An isoleucine near the end of the target chain lies where both helices of a 63-residue minibinder converge. It belongs to a nonpolar patch, edged by charged side chains, on a LytTR family transcriptional regulator DNA-binding domain-containing protein from Eubacteriales. All structures and outcomes here are computed predictions, and none has been measured.

The target sequence: MVENNVESVRENDRYLEAIINRKKRTIPIASIEYVESRGRKIVLHLGCGEMTFYSKISEIEEKLVNNGFVRVHQSFMVRMADISKISRTAIKCGKIEVPVSRRYYGELRKILE

The starting binder: QSLLRKLRFLWKMLKYAKKNPGAGSPEYIRQLKDALENTWRRYYRAKAANAADDDDDDDDDDQ

Predicted starting complex, target first:
């Protein structure tokens, strides 16, 4: 209550809330390596494991962008700072490679090439 | 437009600093990441606003 004016806004902006195994969880966005959509679920890849919950990328996209993520495919978001290479079909980020769709490639190459 | 040029510059600077251990301190790399992420957020919001309001031609483009 006392810190609501400043600190609560930063804390809310820095994490996701989700229902996982019927329990409300708070996930620090800084712990997420990349985000994947599988069917009607979001998969958060955390390095040490995965967290999965019902949602759409579009519902969490803005908050992820505010924390340094970029959408590269209808089913993937990655950290912009971790991107090392882009091609017409894929993006390398850290140790992983994810597909890039044509829709997103056109904009991303303006920044990354 | 100026945001795009800034994004390209910051991304290149960050990539160089991470690739060359002597080119940047951890603090300098963190500053580049913060600047890149802030500029990306601003660029994203500007693009989203244009997509949502393409049909609305108001007098105040900036306001």
């Amino acid at each position: 209550m006392v810190e609501n004016n400043v600190e609560s806004v930063r804390e809310n902006d820095r994490y996701l809330e989700a229902i996982i195994n019927r329990k409300k969880r708070t996930i620090p966005i800084a712990s997420i390596e990349y985000v994947e959509s599988r069917g009607r679920k979001i998969v958060l890849h955390l390095g040490c494991g995965e967290m999965t919950f019902y949602s759409k990328i579009s519902e969490i996209e803005e908050k992820l962008v505010n924390n340094g993520f970029v959408r590269v495919h209808q089913s993937f978001m990655v950290r912009m700072a971790d991107i090392s290479k882009i091609s017409r079909t894929a993006i390398k980020c850290g140790k992983i490679e994810v597909p890039v769709s044509r829709r997103y490639y056109g904009e991303l190459r303006k920044i990354l090439e | 437009q100026s945001l795009l040029r800034k994004l390209r510059f910051l991304w290149k600077m960050l990539k160089y600093a991470k690739k060359n251990p002597g080119a940047g301190s951890p603090e300098y790399i963190r500053q580049l990441k913060d600047a890149l992420e802030n500029t990306w957020r601003r660029y994203y919001r500007a693009k989203a606003a244009n997509a949502a309001d393409d049909d609305d031609d108001d007098d105040d483009d900036d306001q």

From the binder's first helix, Leu4, Leu7 and Arg8 rest against that isoleucine, target Ile111. From the second, Trp40 lies among target Val65, Val70, Met80 and Ile111. Each step mutates the running best binder, initially this starting design.

Histidine in place of Leu4 and arginine in place of Leu36 yield a far looser predicted binder. Leu4 originally touches target Lys110 and Ile111, and Leu36 covers target Met80 and Ala81. The variant cannot be placed reliably on the target. Pressing a charge against nonpolar surface is a plausible cause, though either mutation could contribute.

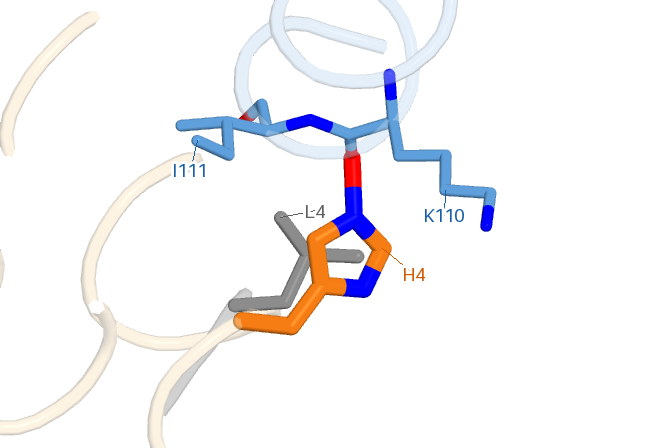
Histidine (orange) in place of Leu4 (gray), with target Lys110 and Ile111 (blue). Only one of the repeated predictions is pictured each time, with dashes for its possible hydrogen bonds; some don't hold up in repeat predictions, and the text doesn't count them.

Proline in place of Leu4, threonine in place of Leu14 and glutamate in place of Arg45 weaken predicted binding. Pro4 only grazes target Ile111, Thr14 hardly reaches target Ala81, and Glu45 lacks arginine's hydrogen bond to target Asn66. New hydrogen bonds from binder Arg8 and Trp11 to the target backbone apparently do not compensate.

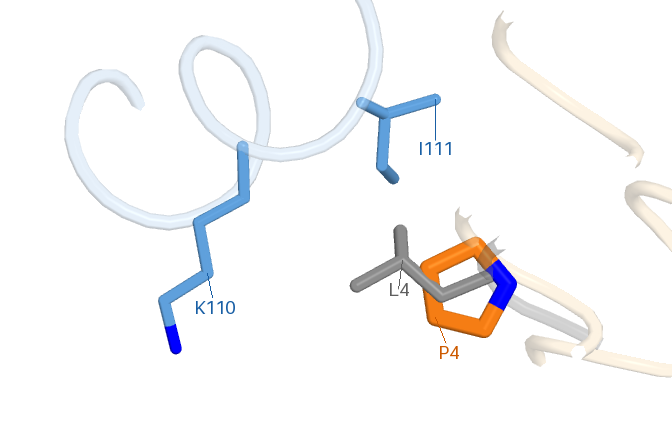
Proline in place of Leu4, with target Lys110 and Ile111.

A variant with histidine in place of Arg8, arginine in place of Leu14 and valine in place of Lys33 is built from the running best. It is predicted to be much the weaker binder. No dependable arrangement emerges. Histidine may be too short to keep Arg8's hydrogen bond to the backbone of target Lys110, while the other mutations alter side chains that cover target Ala81.

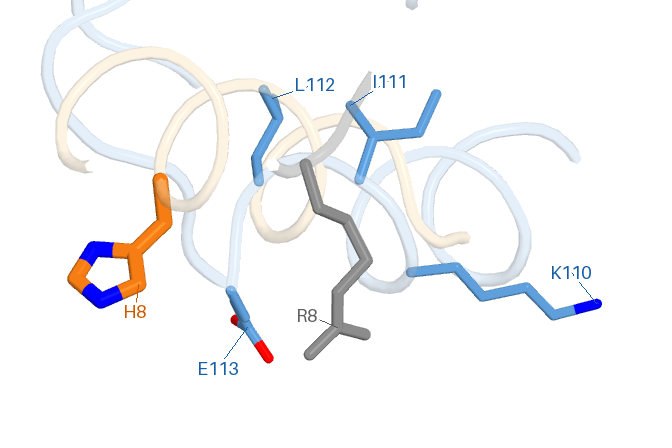
Histidine in place of Arg8, overlaid on the earlier pose, with target Lys110, Ile111, Leu112 and Glu113.

Methionine in place of Leu14, glutamine in place of Glu37 and isoleucine in place of Arg41 yield a looser binder in the model. Gln37 keeps contact with target Gly68, and Ile41 reaches target Val65 as well as Asn66. However, Met14 only brushes target Ala81, and binder Leu36 loses it, so thinner packing there may explain the decline.

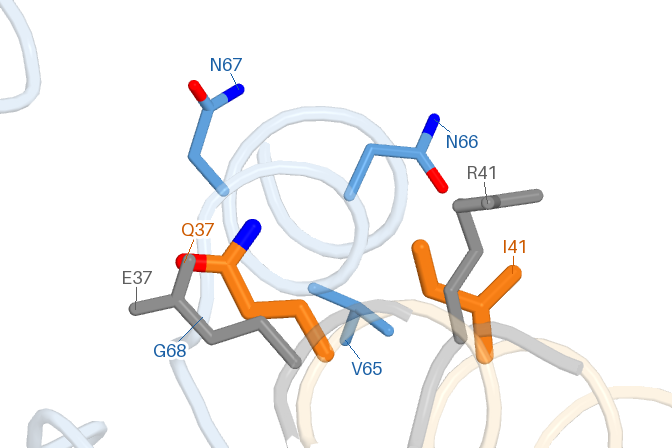
Glutamine in place of Glu37 and isoleucine in place of Arg41, with target Val65 through Gly68.

Phenylalanine in place of Lys33 and asparagine in place of Glu37 weaken computed binding. The new residues still meet target Ala81 and Gly68 respectively, and binder Trp11 gains contact with target Met80. The contacts do not explain this loss.

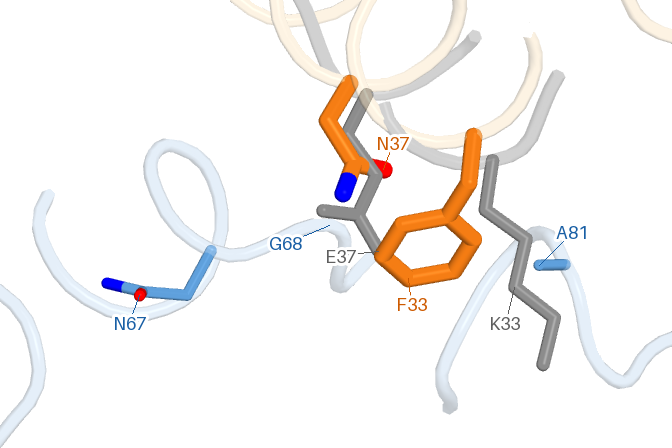
Asparagine in place of Glu37 and phenylalanine in place of Lys33, with target Asn67, Gly68 and Ala81.

The next variant has tyrosine in place of Leu7 and aspartate in place of Leu36. It is by far the weaker binder in the prediction. The leucines lie against target Ile111 and against target Met80 and Ala81 respectively, and their replacements leave the docking uncertain. Both charges at position 36 have now accompanied large losses, suggesting a need for nonpolar contact, although neither is tested alone.

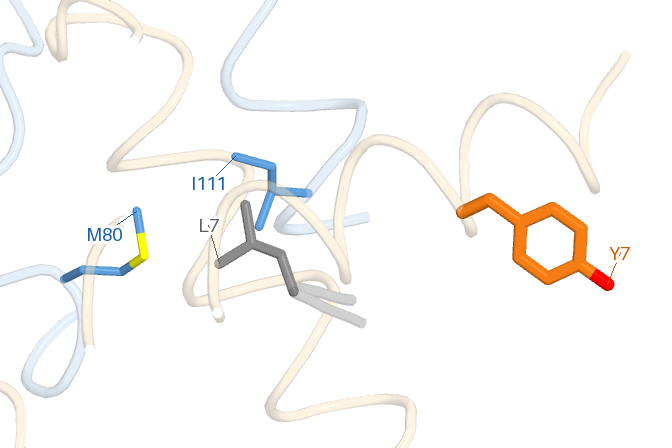
Tyrosine in place of Leu7, overlaid on the earlier pose, with target Met80 and Ile111.

Histidine in place of Arg45 yields a tighter predicted binder. It keeps the hydrogen bond to target Asn66 and adds packing against target Glu62, probably because its compact ring offers both a polar nitrogen and a flat face. As the only mutation, it earns the credit and enters the running best.

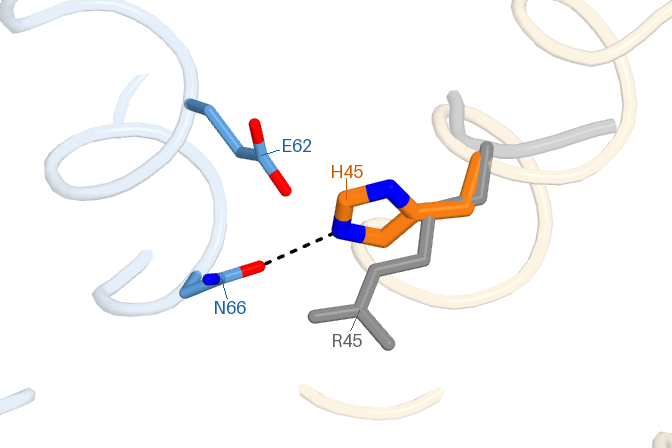
Histidine in place of Arg45, with target Glu62 and Asn66.

Isoleucine in place of Trp11, valine in place of Leu36 and methionine in place of Arg41 strengthen modelled binding. Ile11 keeps target Leu112 and trades target Ile83 for Met80. Val36 holds target Ala81 but gives up Met80 in this structure, and Met41 stays against target Asn66. Smaller nonpolar side chains may fit this patch more comfortably, but the credit cannot be divided. All three mutations are carried forward.

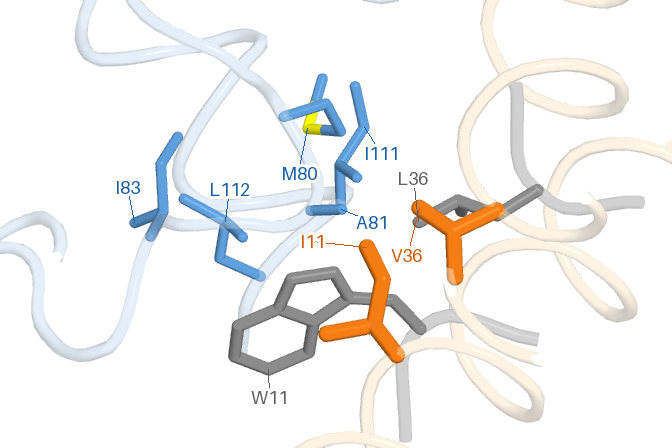
Isoleucine in place of Trp11 and valine in place of Leu36, with target Met80, Ala81, Ile83, Ile111 and Leu112.

Built from that design, a variant with glutamate in place of Lys19 and glycine in place of Glu37 is predicted to be the stronger binder. Position 19 has no lasting target contact before or after. Gly37 gives up a salt bridge that Glu37 makes to target Arg79 in the preceding design, and only skims target Gly68. The contacts offer no explanation for the gain. Both mutations join the running best.

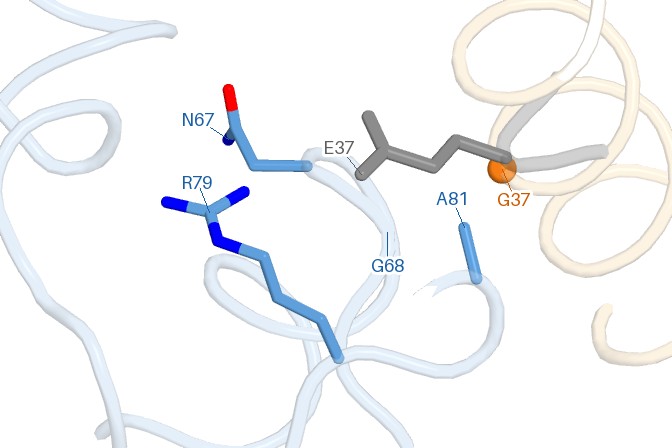
Glycine in place of Glu37, with target Asn67, Gly68, Arg79 and Ala81.

Isoleucine in place of Ala23, aspartate in place of Asn38 and lysine in place of Ala48 yield a binder predicted to be about equivalent to the running best. None of the original residues steadily touches the target, and of the replacements only Lys48 does, forming a salt bridge with target Glu62. Surface salt bridges often add little because water competes for both charges. The mutations are not kept.

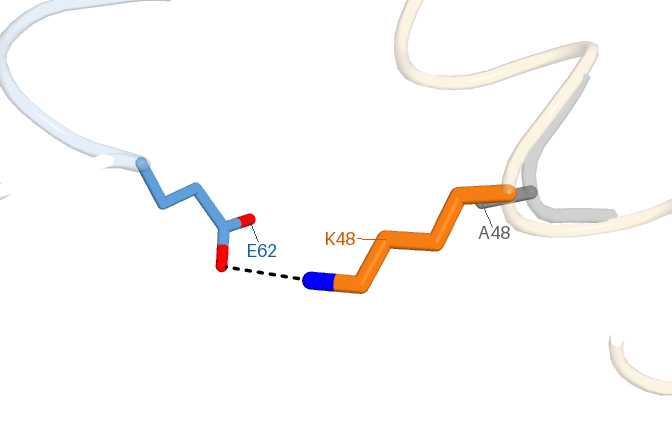
Lysine in place of Ala48, with target Glu62.

Glutamate in place of Lys33 and lysine in place of Ala48 weaken predicted binding. Lys48 again pairs with target Glu62, but Glu33 leaves target Ala81 and the binder shifts. Despite some new contacts, Ile11 loses target Leu112, Lys18 loses its hydrogen bond to the backbone of target Ala81, and Val36 loses target Met80, which it touches in the running best. Since Lys48 is tolerated in the previous step, the charge reversal is the likelier cause.

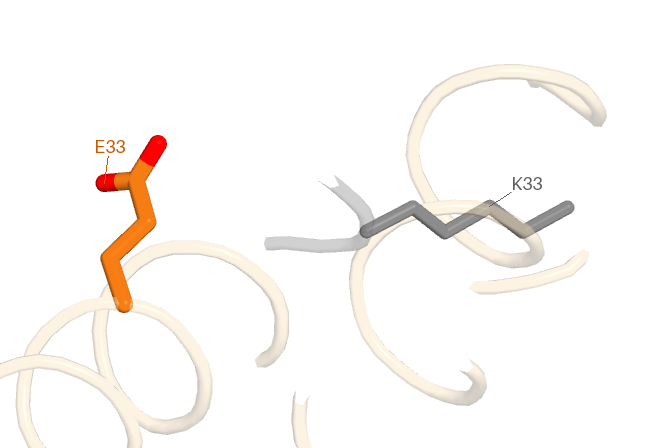
Glutamate in place of Lys33, with the old binder overlaid on the new pose.

Another variant carries phenylalanine in place of Leu4, threonine in place of Ser25 and phenylalanine in place of Asp34. In the model, it is neither clearly stronger nor weaker. Phe4 touches target Lys110 in addition to Ile111, while positions 25 and 34 remain out of steady contact. Position 4 seems to accept a larger nonpolar group without benefit, and the running best stands.

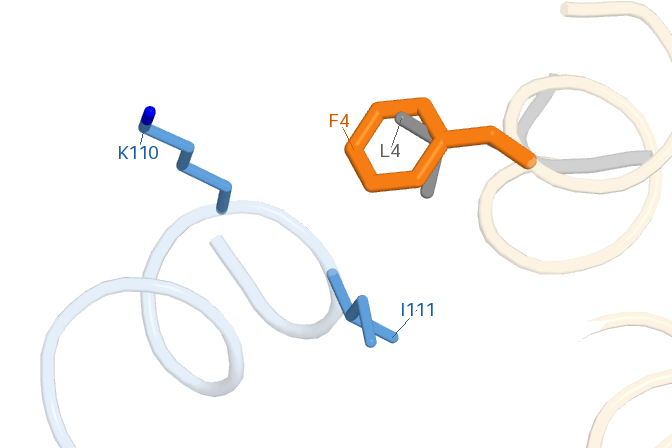
Phenylalanine in place of Leu4, with target Lys110 and Ile111.

Glutamine in place of Arg8 and phenylalanine in place of Tyr43 yield a far looser computed binder. Arg8 normally hydrogen-bonds to the backbone of target Lys110, and Tyr43 to target Glu107. Glutamine is shorter and phenylalanine lacks the hydroxyl, so both bonds may be lost, though the variant's placement is too uncertain to tell.

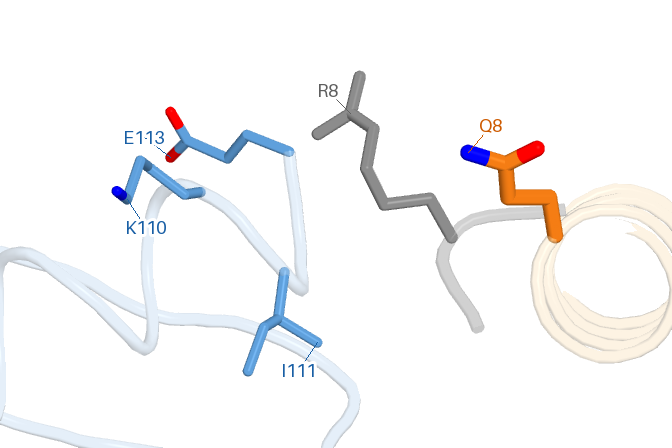
Glutamine in place of Arg8, overlaid on the earlier pose, with target Lys110, Ile111 and Glu113.

Arginine in place of Lys18 and lysine in place of Ala48 leave predicted binding essentially unchanged. Arg18 preserves the hydrogen bond to the backbone of target Ala81 and adds a salt bridge to target Asp82, while Lys48 pairs with target Glu62. Extra charge pairs again bring no evident advantage, and neither mutation is kept.

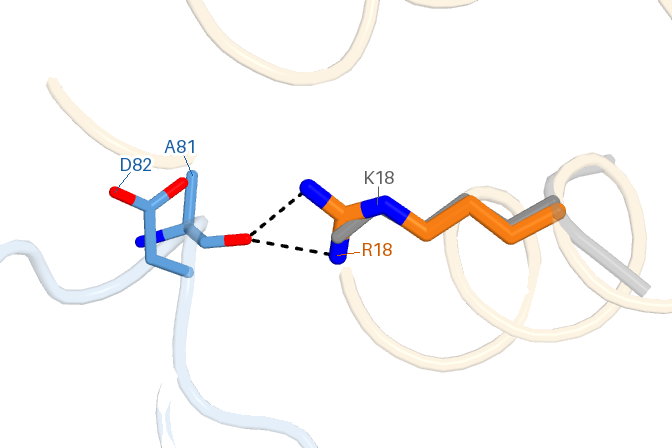
Arginine in place of Lys18, with target Ala81 and Asp82.

A variant with isoleucine in place of Ala23, alanine in place of Glu27 and glutamate in place of Lys33 is predicted to be much the weaker binder. Positions 23 and 27 make no stable target contact in either form. Glu33 again abandons target Ala81, and the binder shifts with the same losses at Ile11, Lys18 and Val36. The repetition points to Glu33, although the contacts do not explain why this drop is larger.

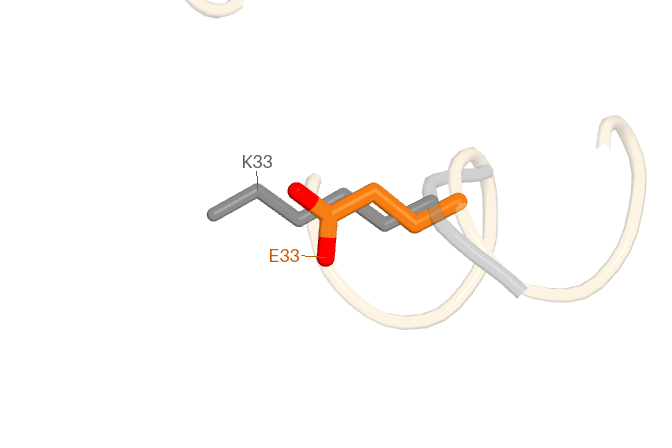
Glutamate in place of Lys33, with the old binder superimposed on this variant's pose.

Glutamate in place of Arg8, leucine in place of Lys33 and lysine in place of Tyr43 yield a far looser predicted binder. The original residues meet target Lys110, Ala81 and Glu107 respectively, and the variant finds no convincing fit. Glutamate's side chain cannot donate the hydrogen bond that arginine does, which may be part of the cause.

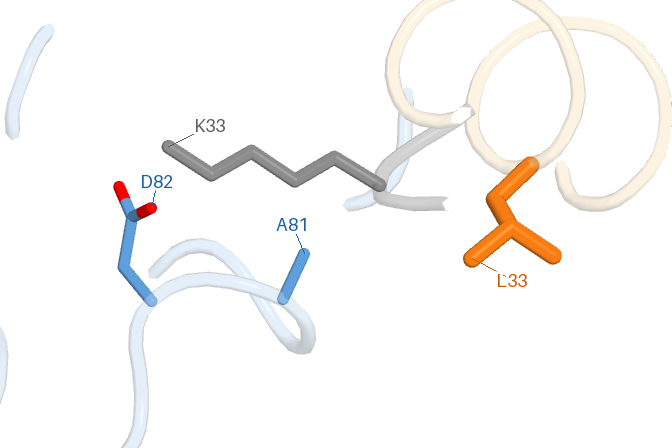
Leucine in place of Lys33, overlaid on the earlier pose, with target Ala81 and Asp82.

The best design overall comes from the ninth step and carries Ile11, Glu19, Val36, Gly37, Met41 and His45. Its interface is confidently modelled, and it is predicted to bind far better than the starting design.

Its sequence: QSLLRKLRFLIKMLKYAKENPGAGSPEYIRQLKDAVGNTWMRYYHAKAANAADDDDDDDDDDQ

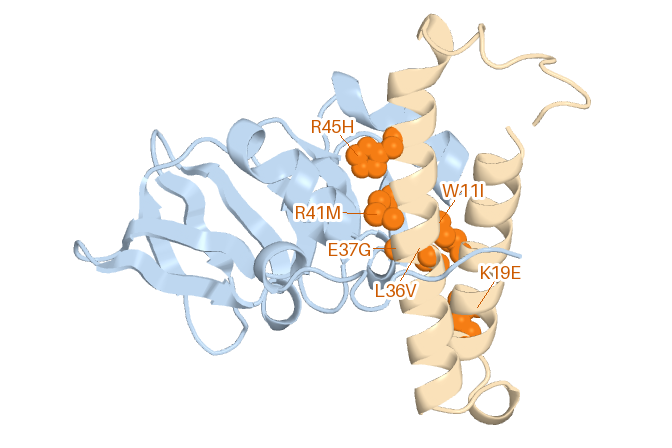
The final complex, with the target pale blue, the binder pale orange and the side chains that differ from the start as orange spheres.

The predictions favor a nonpolar center: binder Leu4 and Leu7 on target Ile111, Ile11 on target Met80 and Leu112, and Leu14 and Val36 around target Ala81. Binder Trp40 spans the patch and hydrogen-bonds to the backbone of target Phe69, while Tyr44 covers target Val65 and Lys47 pairs with target Glu107. These last three positions are never mutated, so their value is inferred from contacts alone.

Around that center, the predictions favor long, basic side chains at binder positions 8 and 18 to reach the target backbone, Lys33 against target Ala81, and Tyr43 hydrogen-bonded to target Glu107. His45, beside target Glu62 and Asn66, supplies the only gain traced to a single mutation. Added salt bridges at the rim bring no clear predicted benefit. With the caution that these changes always come alongside others, the predictions argue against charging position 36, making position 33 acidic, replacing Arg8 or Tyr43, and thinning the packing on target Ala81.